A lone tyrosine sits among glutamates and aspartates on a helical face of FlgN, a protein from Eubacteriales. That acidic face is the target for the nanobody explored here. The structures are computed, as is every gain or loss described, and none has been measured.

Target sequence: MTSQGIENFLSYLRETEQRYHMAEADEQEANNETQDILHSLELQDHDYHGFARLSKELREVRQKRRAAKDTMSETAPVLDWIDQNRPIIKSLERLLGDVRKAEKSTANRIYTPRARRDSNA

Starting nanobody: EVQLVESGGGLVQPGGSLRLSCAASGFTLSSAVSIGWVRRAPGKGEELVARLRILSGRTYYADSVKGRFTISADISKNTAYLQMNSLRVEDTAVYYCARQELILGPDDDSDIWGQGTLVTVSS

Computed backbone of the complex, before any changes:
């Protein structure tokens, strides 16, 4: 359909911004979890097994944080473009609407032959 | 009541500095996706000058202001700032603070805007 390319591009922009926003939240959560682990090490007593568990948890949380930061870095140029071009994006949304109206009008056409002759006469 | 109130505009000579403030009420800045500064000069459309994404701290600056303007936020005061240095005549505009959301759905009416503060740069 003629509208599909426009819809795919707008969807790509929205999905990419959502990925960045989710990564922001993931980084914040990982930062909070890191502080919880550090506070436990400082303020609570632990045996050997407790230290081993906290070390494993810290490694996992730091890996999650790194992945979130990598996603933000990868998607940031798209976010910068979105920030610069909000009027253009709105214009594309209007264009998508116009194209869909045209598609709907074409899909509803009633067959009315102009060149074909009725052979039964 | 959700509001953004700008202050700090005024008349300044070229090469001067101003600091704009954007005080939020009715919500906390820590809950916002981003805070931005948009300017509108007479006869021109709007230009996103700077944007700060609250959780990550990532900033965006228009090329026309890079190196001269700095956006920041003080969460404890629930206030965002735009430090404008080395001002030029072409920086003359009404400056609006905005809380801008993600580009989701068919329209962007979820943005919250202040009423604007006038910055005039002239000799």

Residues are numbered sequentially along each chain, without an antibody numbering scheme, and all mutations are in the nanobody. At the start, its CDR2 loop surrounds the target's Y20 and pairs R51, R53 and R58 with nearby acids, while CDR3 lies against the target's E17.

## Positions 53 and 105

Q: What do two aromatic substitutions, R53Y and G105W, do?

A: The mutant ranks lower than the start. R53 forms salt bridges with the target's E17 and D83 and rests against its Y20 and L79. Tyrosine cannot supply that charge, while tryptophan adds bulk where G105 grazes the target's R14. The mutant has no reliable binding model, so these explanations are tentative.

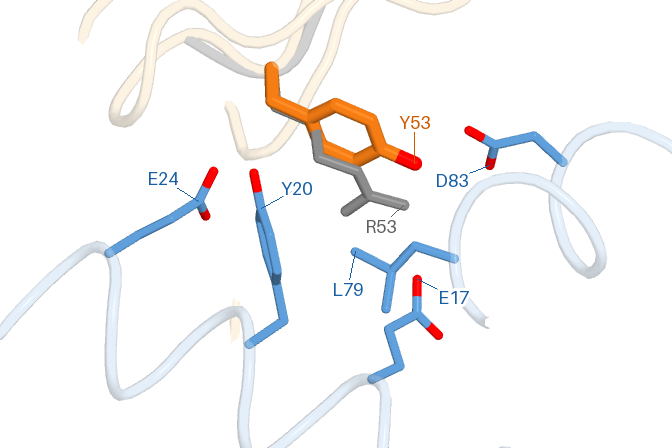
R53Y on the earlier pose near target E17, Y20 and D83, with the old side chain gray, the new one orange and target residues blue. Here and below, any dashes link polar atoms that lie close in one sampled model; the text counts only contacts that most of the models share.

## Positions 53 and 103

Q: What if the arginine changes loops, through R53H and I103R?

A: Predicted affinity decreases, and the new contacts are uncertain. Histidine is shorter than arginine and mostly neutral, so it probably replaces the salt bridges poorly. I103R puts a charge where isoleucine meets the target's hydrophobic I82 and I89.

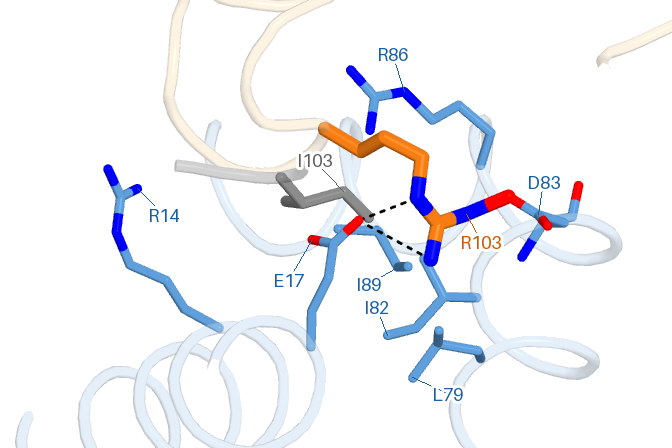
I103R with target residues including E17, I82 and I89.

## Positions 58 and 101

Q: How does R58V fare alongside E101W?

A: The pair is predicted to be damaging. R58 lies along the target's Y20 and A76 and pairs with its D80, a job for which valine lacks both reach and charge. E101 only brushes the target's R86. Without a dependable pose, the tryptophan's part is unclear.

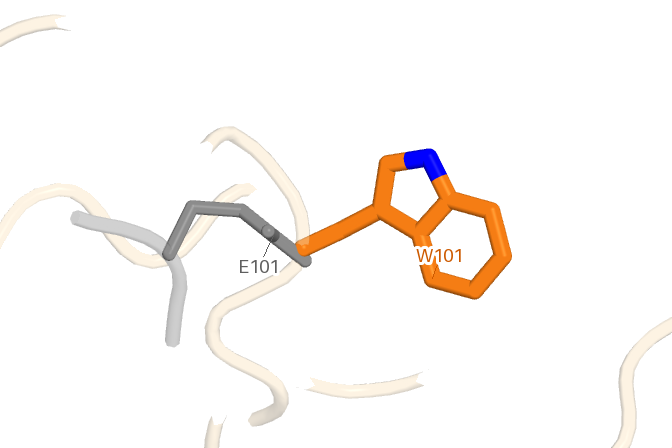
E101W on the earlier pose, with no target residue close enough to draw.

## Positions 103 and 104

Q: What happens when I103D and L104D add acids to CDR3?

A: This mutant is predicted to bind worse, and its placement is unresolved. I103 contacts the target's I82 and I89, while L104 skims its R14 and Q18. Aspartates would give up hydrophobic contact and may be repelled by the target's E17.

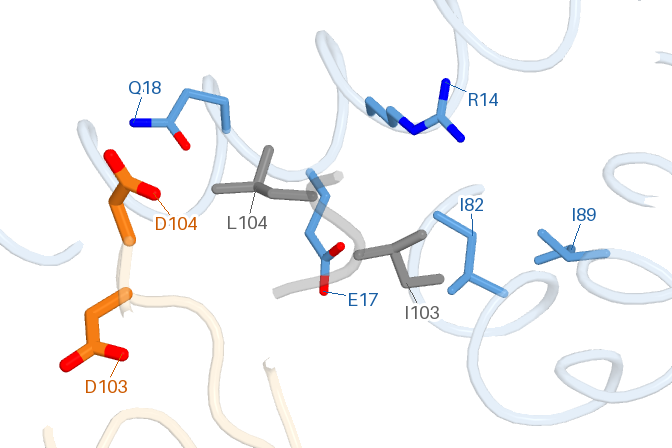
I103D and L104D on the earlier pose, near target R14, E17, I82 and I89.

## Positions 56 and 103

Q: What about the larger side chains of S56L and I103F?

A: The predicted effect is negative. S56 hydrogen-bonds to the target's Y20 and E24, which a leucine side chain cannot do. Phenylalanine may also fit less neatly than isoleucine beside the target's I82 and I89, though there is no trustworthy structure to check.

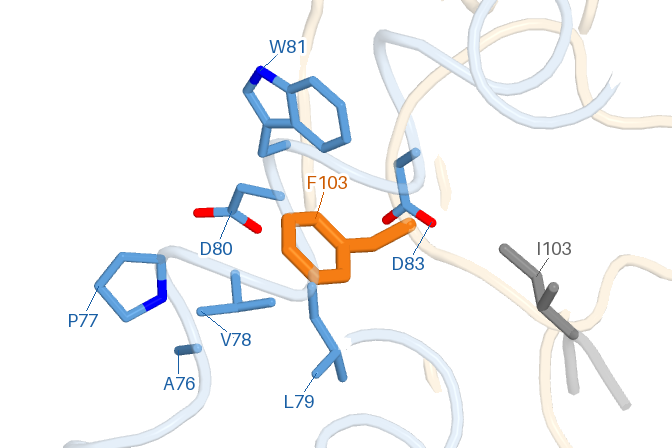
I103F on the earlier pose, with target residues including L79, D80 and D83.

## Positions 53 and 108

Q: How do R53N and D108E compare with the start?

A: They rank lower, with no clear binding geometry. D108 has no stable contact with the target, so the likelier cause is the short, neutral asparagine, which cannot reproduce the salt bridges of R53.

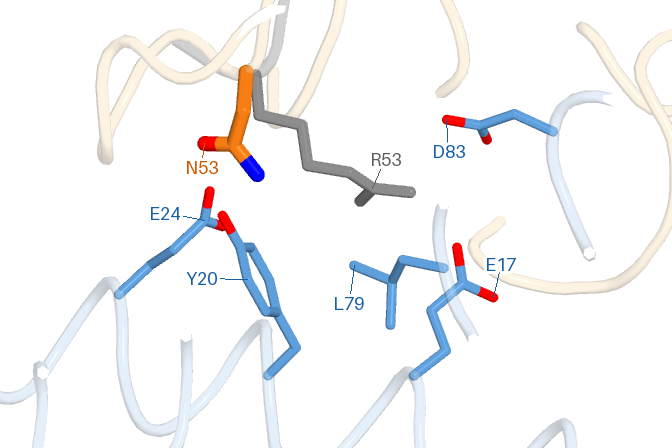
R53N on the earlier pose, beside target E17, Y20, L79 and D83.

## Positions 100 and 102

Q: What comes of combining Q100L and L102W?

A: The mutant is predicted to bind better and becomes the best design so far. L102 rests only on the target's E17, whereas W102 also covers its Q18 and H21. Position 100 just brushes the target's R86 before and after.

Elsewhere, I103 gains contact with target R86, and R53 loses its salt bridge to target D83. Broader packing at 102 is a plausible source of the gain, although the two mutations are not tested separately.

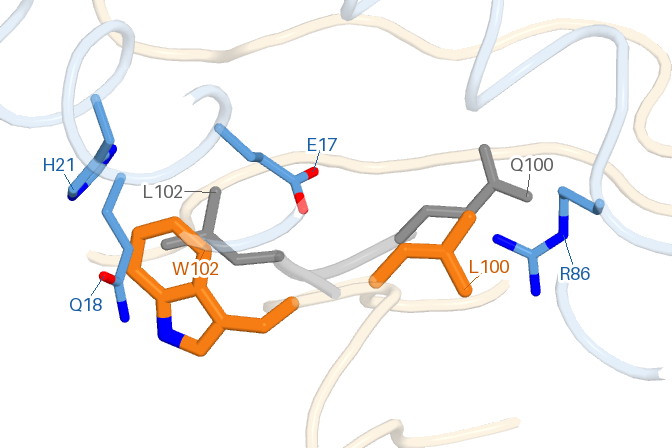
L102W and Q100L with target E17, Q18, H21 and R86.

## Positions 55 and 108

Q: With L100 and W102 carried forward, what do L55H and D108Q do?

A: Predicted affinity decreases sharply. L55 leans on the target's E24, while D108 hardly reaches its K90. Histidine's polar ring may sit less comfortably against the glutamate's carbon chain, but the mutant cannot be placed reliably.

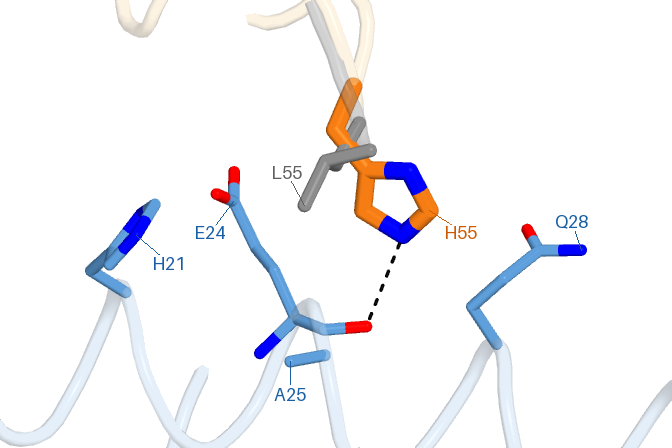
L55H beside target H21, E24, A25 and Q28.

## Positions 53 and 56

Q: How do R53H and S56L behave together?

A: They rank far below the best design so far. R53 pairs with the target's E17, S56 bonds to its E24, and both touch its Y20. The new arrangement is uncertain, but losing the charge and the hydroxyl together probably undoes this polar network.

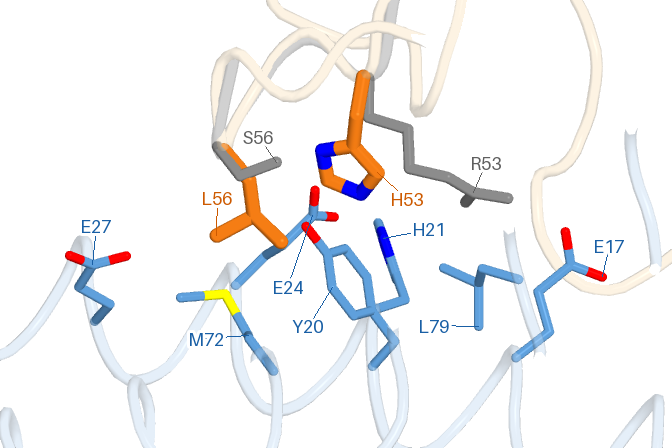
R53H and S56L on the earlier pose, around target E17, Y20 and E24.

## Positions 53 and 104

Q: What is the effect of R53I with L104F?

A: It is predicted to be strongly negative, and no convincing pose emerges. Isoleucine cannot form the salt bridge to the target's E17. In the best design so far, L104 nestles against target L10, R14 and E93, where a rigid ring might be awkward.

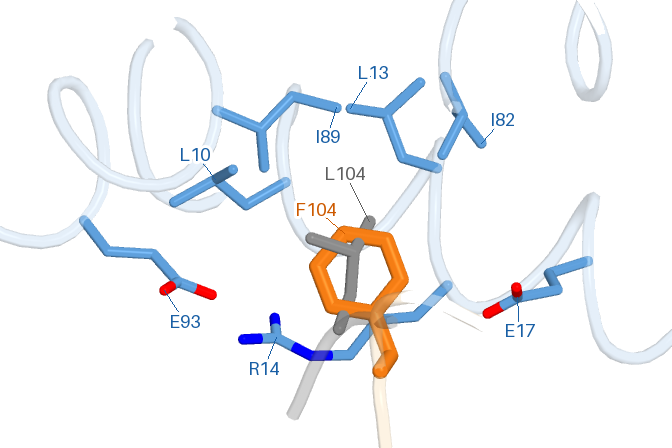
L104F among target residues including L10, R14 and E93.

## Positions 101 and 104

Q: Where do the conservative mutations E101D and L104I lead?

A: Predicted affinity increases, and both are carried forward. I104 keeps leucine's contacts with target L10 and R14, leaves E93, and adds the target's L13, E17, I82 and I89. This largely hydrophobic patch plausibly suits isoleucine. The shorter D101 gives up a glancing contact with target E17, perhaps easing repulsion.

The nanobody's E46 also gains a salt bridge to target R86, and I103 and G105 gain backbone hydrogen bonds with target K90 and E93. R51 is no longer near the like charge of target R86, although L48 loses contact with that residue and S56 loses its bond to target Y20.

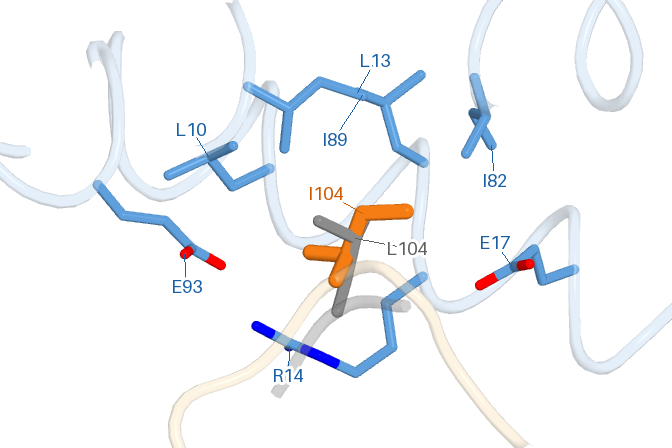
L104I with target L10, L13, R14, I82 and I89.

## Positions 101 and 104 again

Q: What if D101G and I104G remove both side chains?

A: The mutant is predicted to bind much worse. G104 trades isoleucine's packing for a backbone hydrogen bond with target R14, while position 101 still has no steady contact. V33 loses the target's H21, and the E46 salt bridge disappears. Two new glycines may leave the loop too flexible.

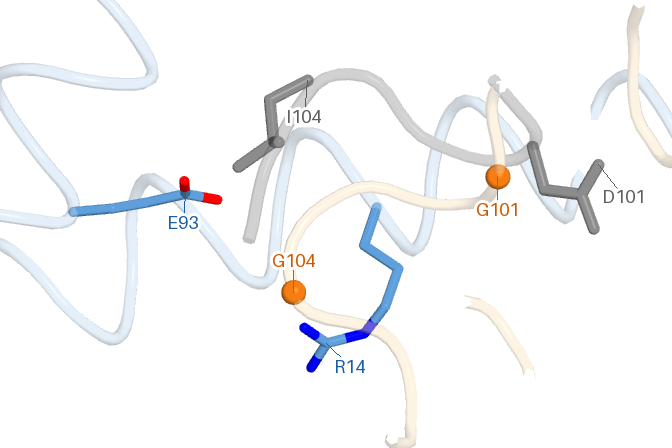
I104G and D101G near target R14 and E93, with the old binder laid onto the new pose.

## Positions 101 and 102

Q: And if D101G is paired with W102L?

A: This mutant ranks lower. Leucine keeps the target's E17 but loses its Q18 and H21, and G101 only grazes that glutamate. R53 regains its salt bridge to target D83, but the E46 salt bridge and the backbone bonds to target K90 and E93 are lost. Reduced coverage and a looser loop could both contribute.

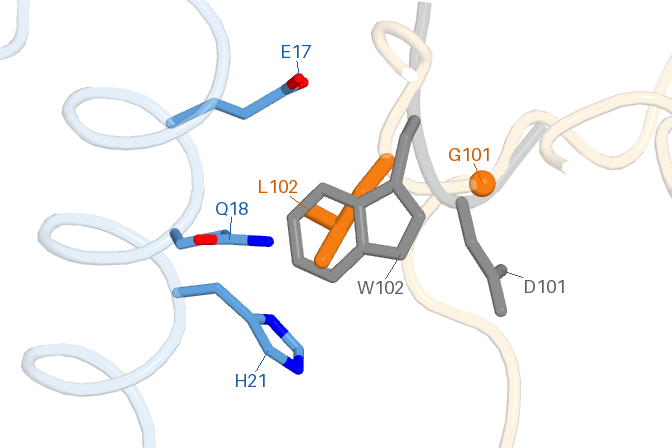
W102L and D101G with target E17, Q18 and H21.

## Positions 102 and 104

Q: How does W102I fare with I104G?

A: The combination is predicted to be advantageous and becomes the best design so far. I102 reaches the target's E17, Q18 and H21, as tryptophan does, with less bulk. G104 keeps only a light touch on target R14. S56 regains its bond to target Y20, and L48 replaces I103 against target R86, while the backbone bonds to target K90 and E93 go.

These contacts do not fully explain the gain. Since I104G also appears in a much lower-ranked mutant, its effect probably depends on its neighbours, here D101 and I102.

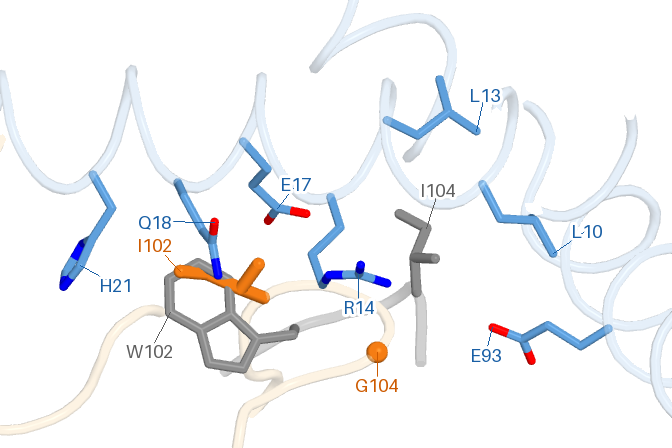
I104G and W102I with target residues including R14, E17, Q18 and H21.

## Positions 55 and 102

Q: With I102 and G104 in place, what do L55N and I102K do?

A: Predicted affinity falls steeply, and the pose is uncertain. L55 covers the target's E24 and A25, and I102 spans its E17, Q18 and H21. Lysine might seem a natural partner for an acidic surface, but these spots may favor nonpolar packing.

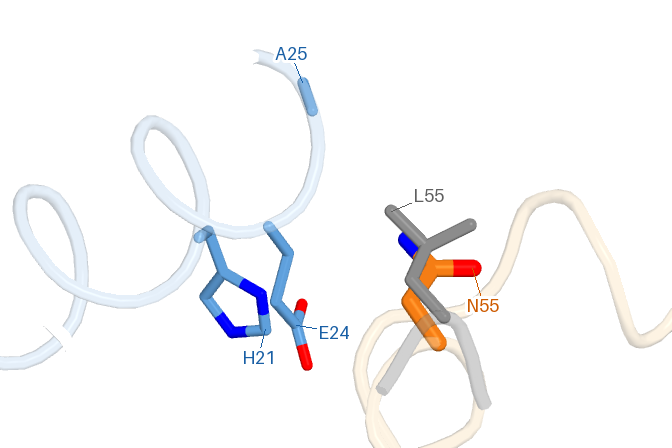
L55N beside target H21, E24 and A25.

## Positions 33 and 102

Q: What happens with two prolines, V33P and I102P?

A: The mutant ranks far lower. V33 and I102 both press against the target's H21. P33 scarcely reaches it, and P102 retains only target E17. Uncovering the histidine is a likely cost, and proline may also distort the loops.

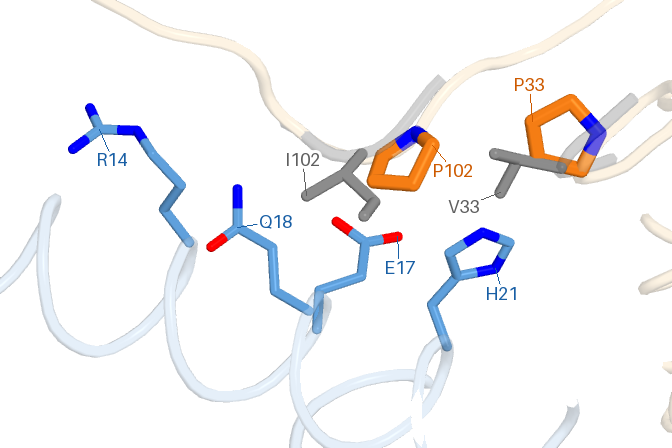
I102P and V33P with target R14, E17, Q18 and H21.

## Positions 55 and 56

Q: What is the result of L55M and S56A?

A: They are predicted to be highly damaging. Alanine lacks the hydroxyl that S56 offers to the target's Y20 and E24, and flexible methionine may cover its E24 and A25 less snugly than leucine. With no reliable structure, neither mutation can be singled out.

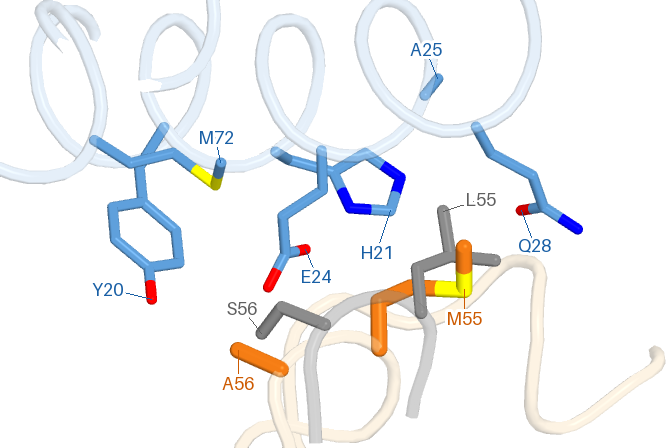
L55M and S56A with target residues including Y20, E24 and A25.

## What this target wants

The best design overall carries Q100L, E101D, L102I and L104G relative to the start. It ranks far higher than the start, and its interface is modelled with moderate confidence.

Final nanobody: EVQLVESGGGLVQPGGSLRLSCAASGFTLSSAVSIGWVRRAPGKGEELVARLRILSGRTYYADSVKGRFTISADISKNTAYLQMNSLRVEDTAVYYCARLDIIGGPDDDSDIWGQGTLVTVSS

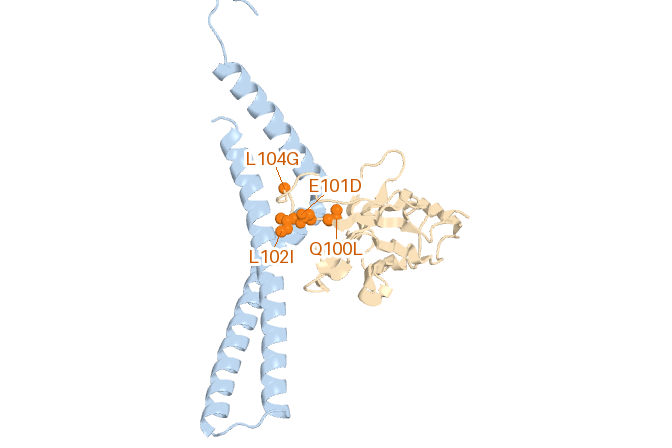
The final complex, with the target pale blue, the nanobody pale orange and side chains that differ from the start as orange spheres.

The predictions favor a CDR2 that meets the target's acids with long, positive side chains. R53 pairs with target E17 and R58 with target D80, and both lie against its Y20. Nearby, the preferred residues are a small hydrogen-bonding serine at 56 and leucine at 55, both over target E24. R51, Y60 and L48 contact target D83, though they are never varied.

In CDR3, the predictions favor hydrophobic packing: isoleucine or tryptophan at 102 to span the target's E17, Q18 and H21, helped by V33 from CDR1, and isoleucine at 103 against its L13 and I82. Position 104 can do without a side chain in a suitable loop.

They disfavor mutants that replace R53 or S56, put charges at 102 or 103, or introduce glycine at 101 or prolines at 33 and 102. Because the mutations come in pairs, the firmest lessons are those that recur, above all keeping R53 and S56.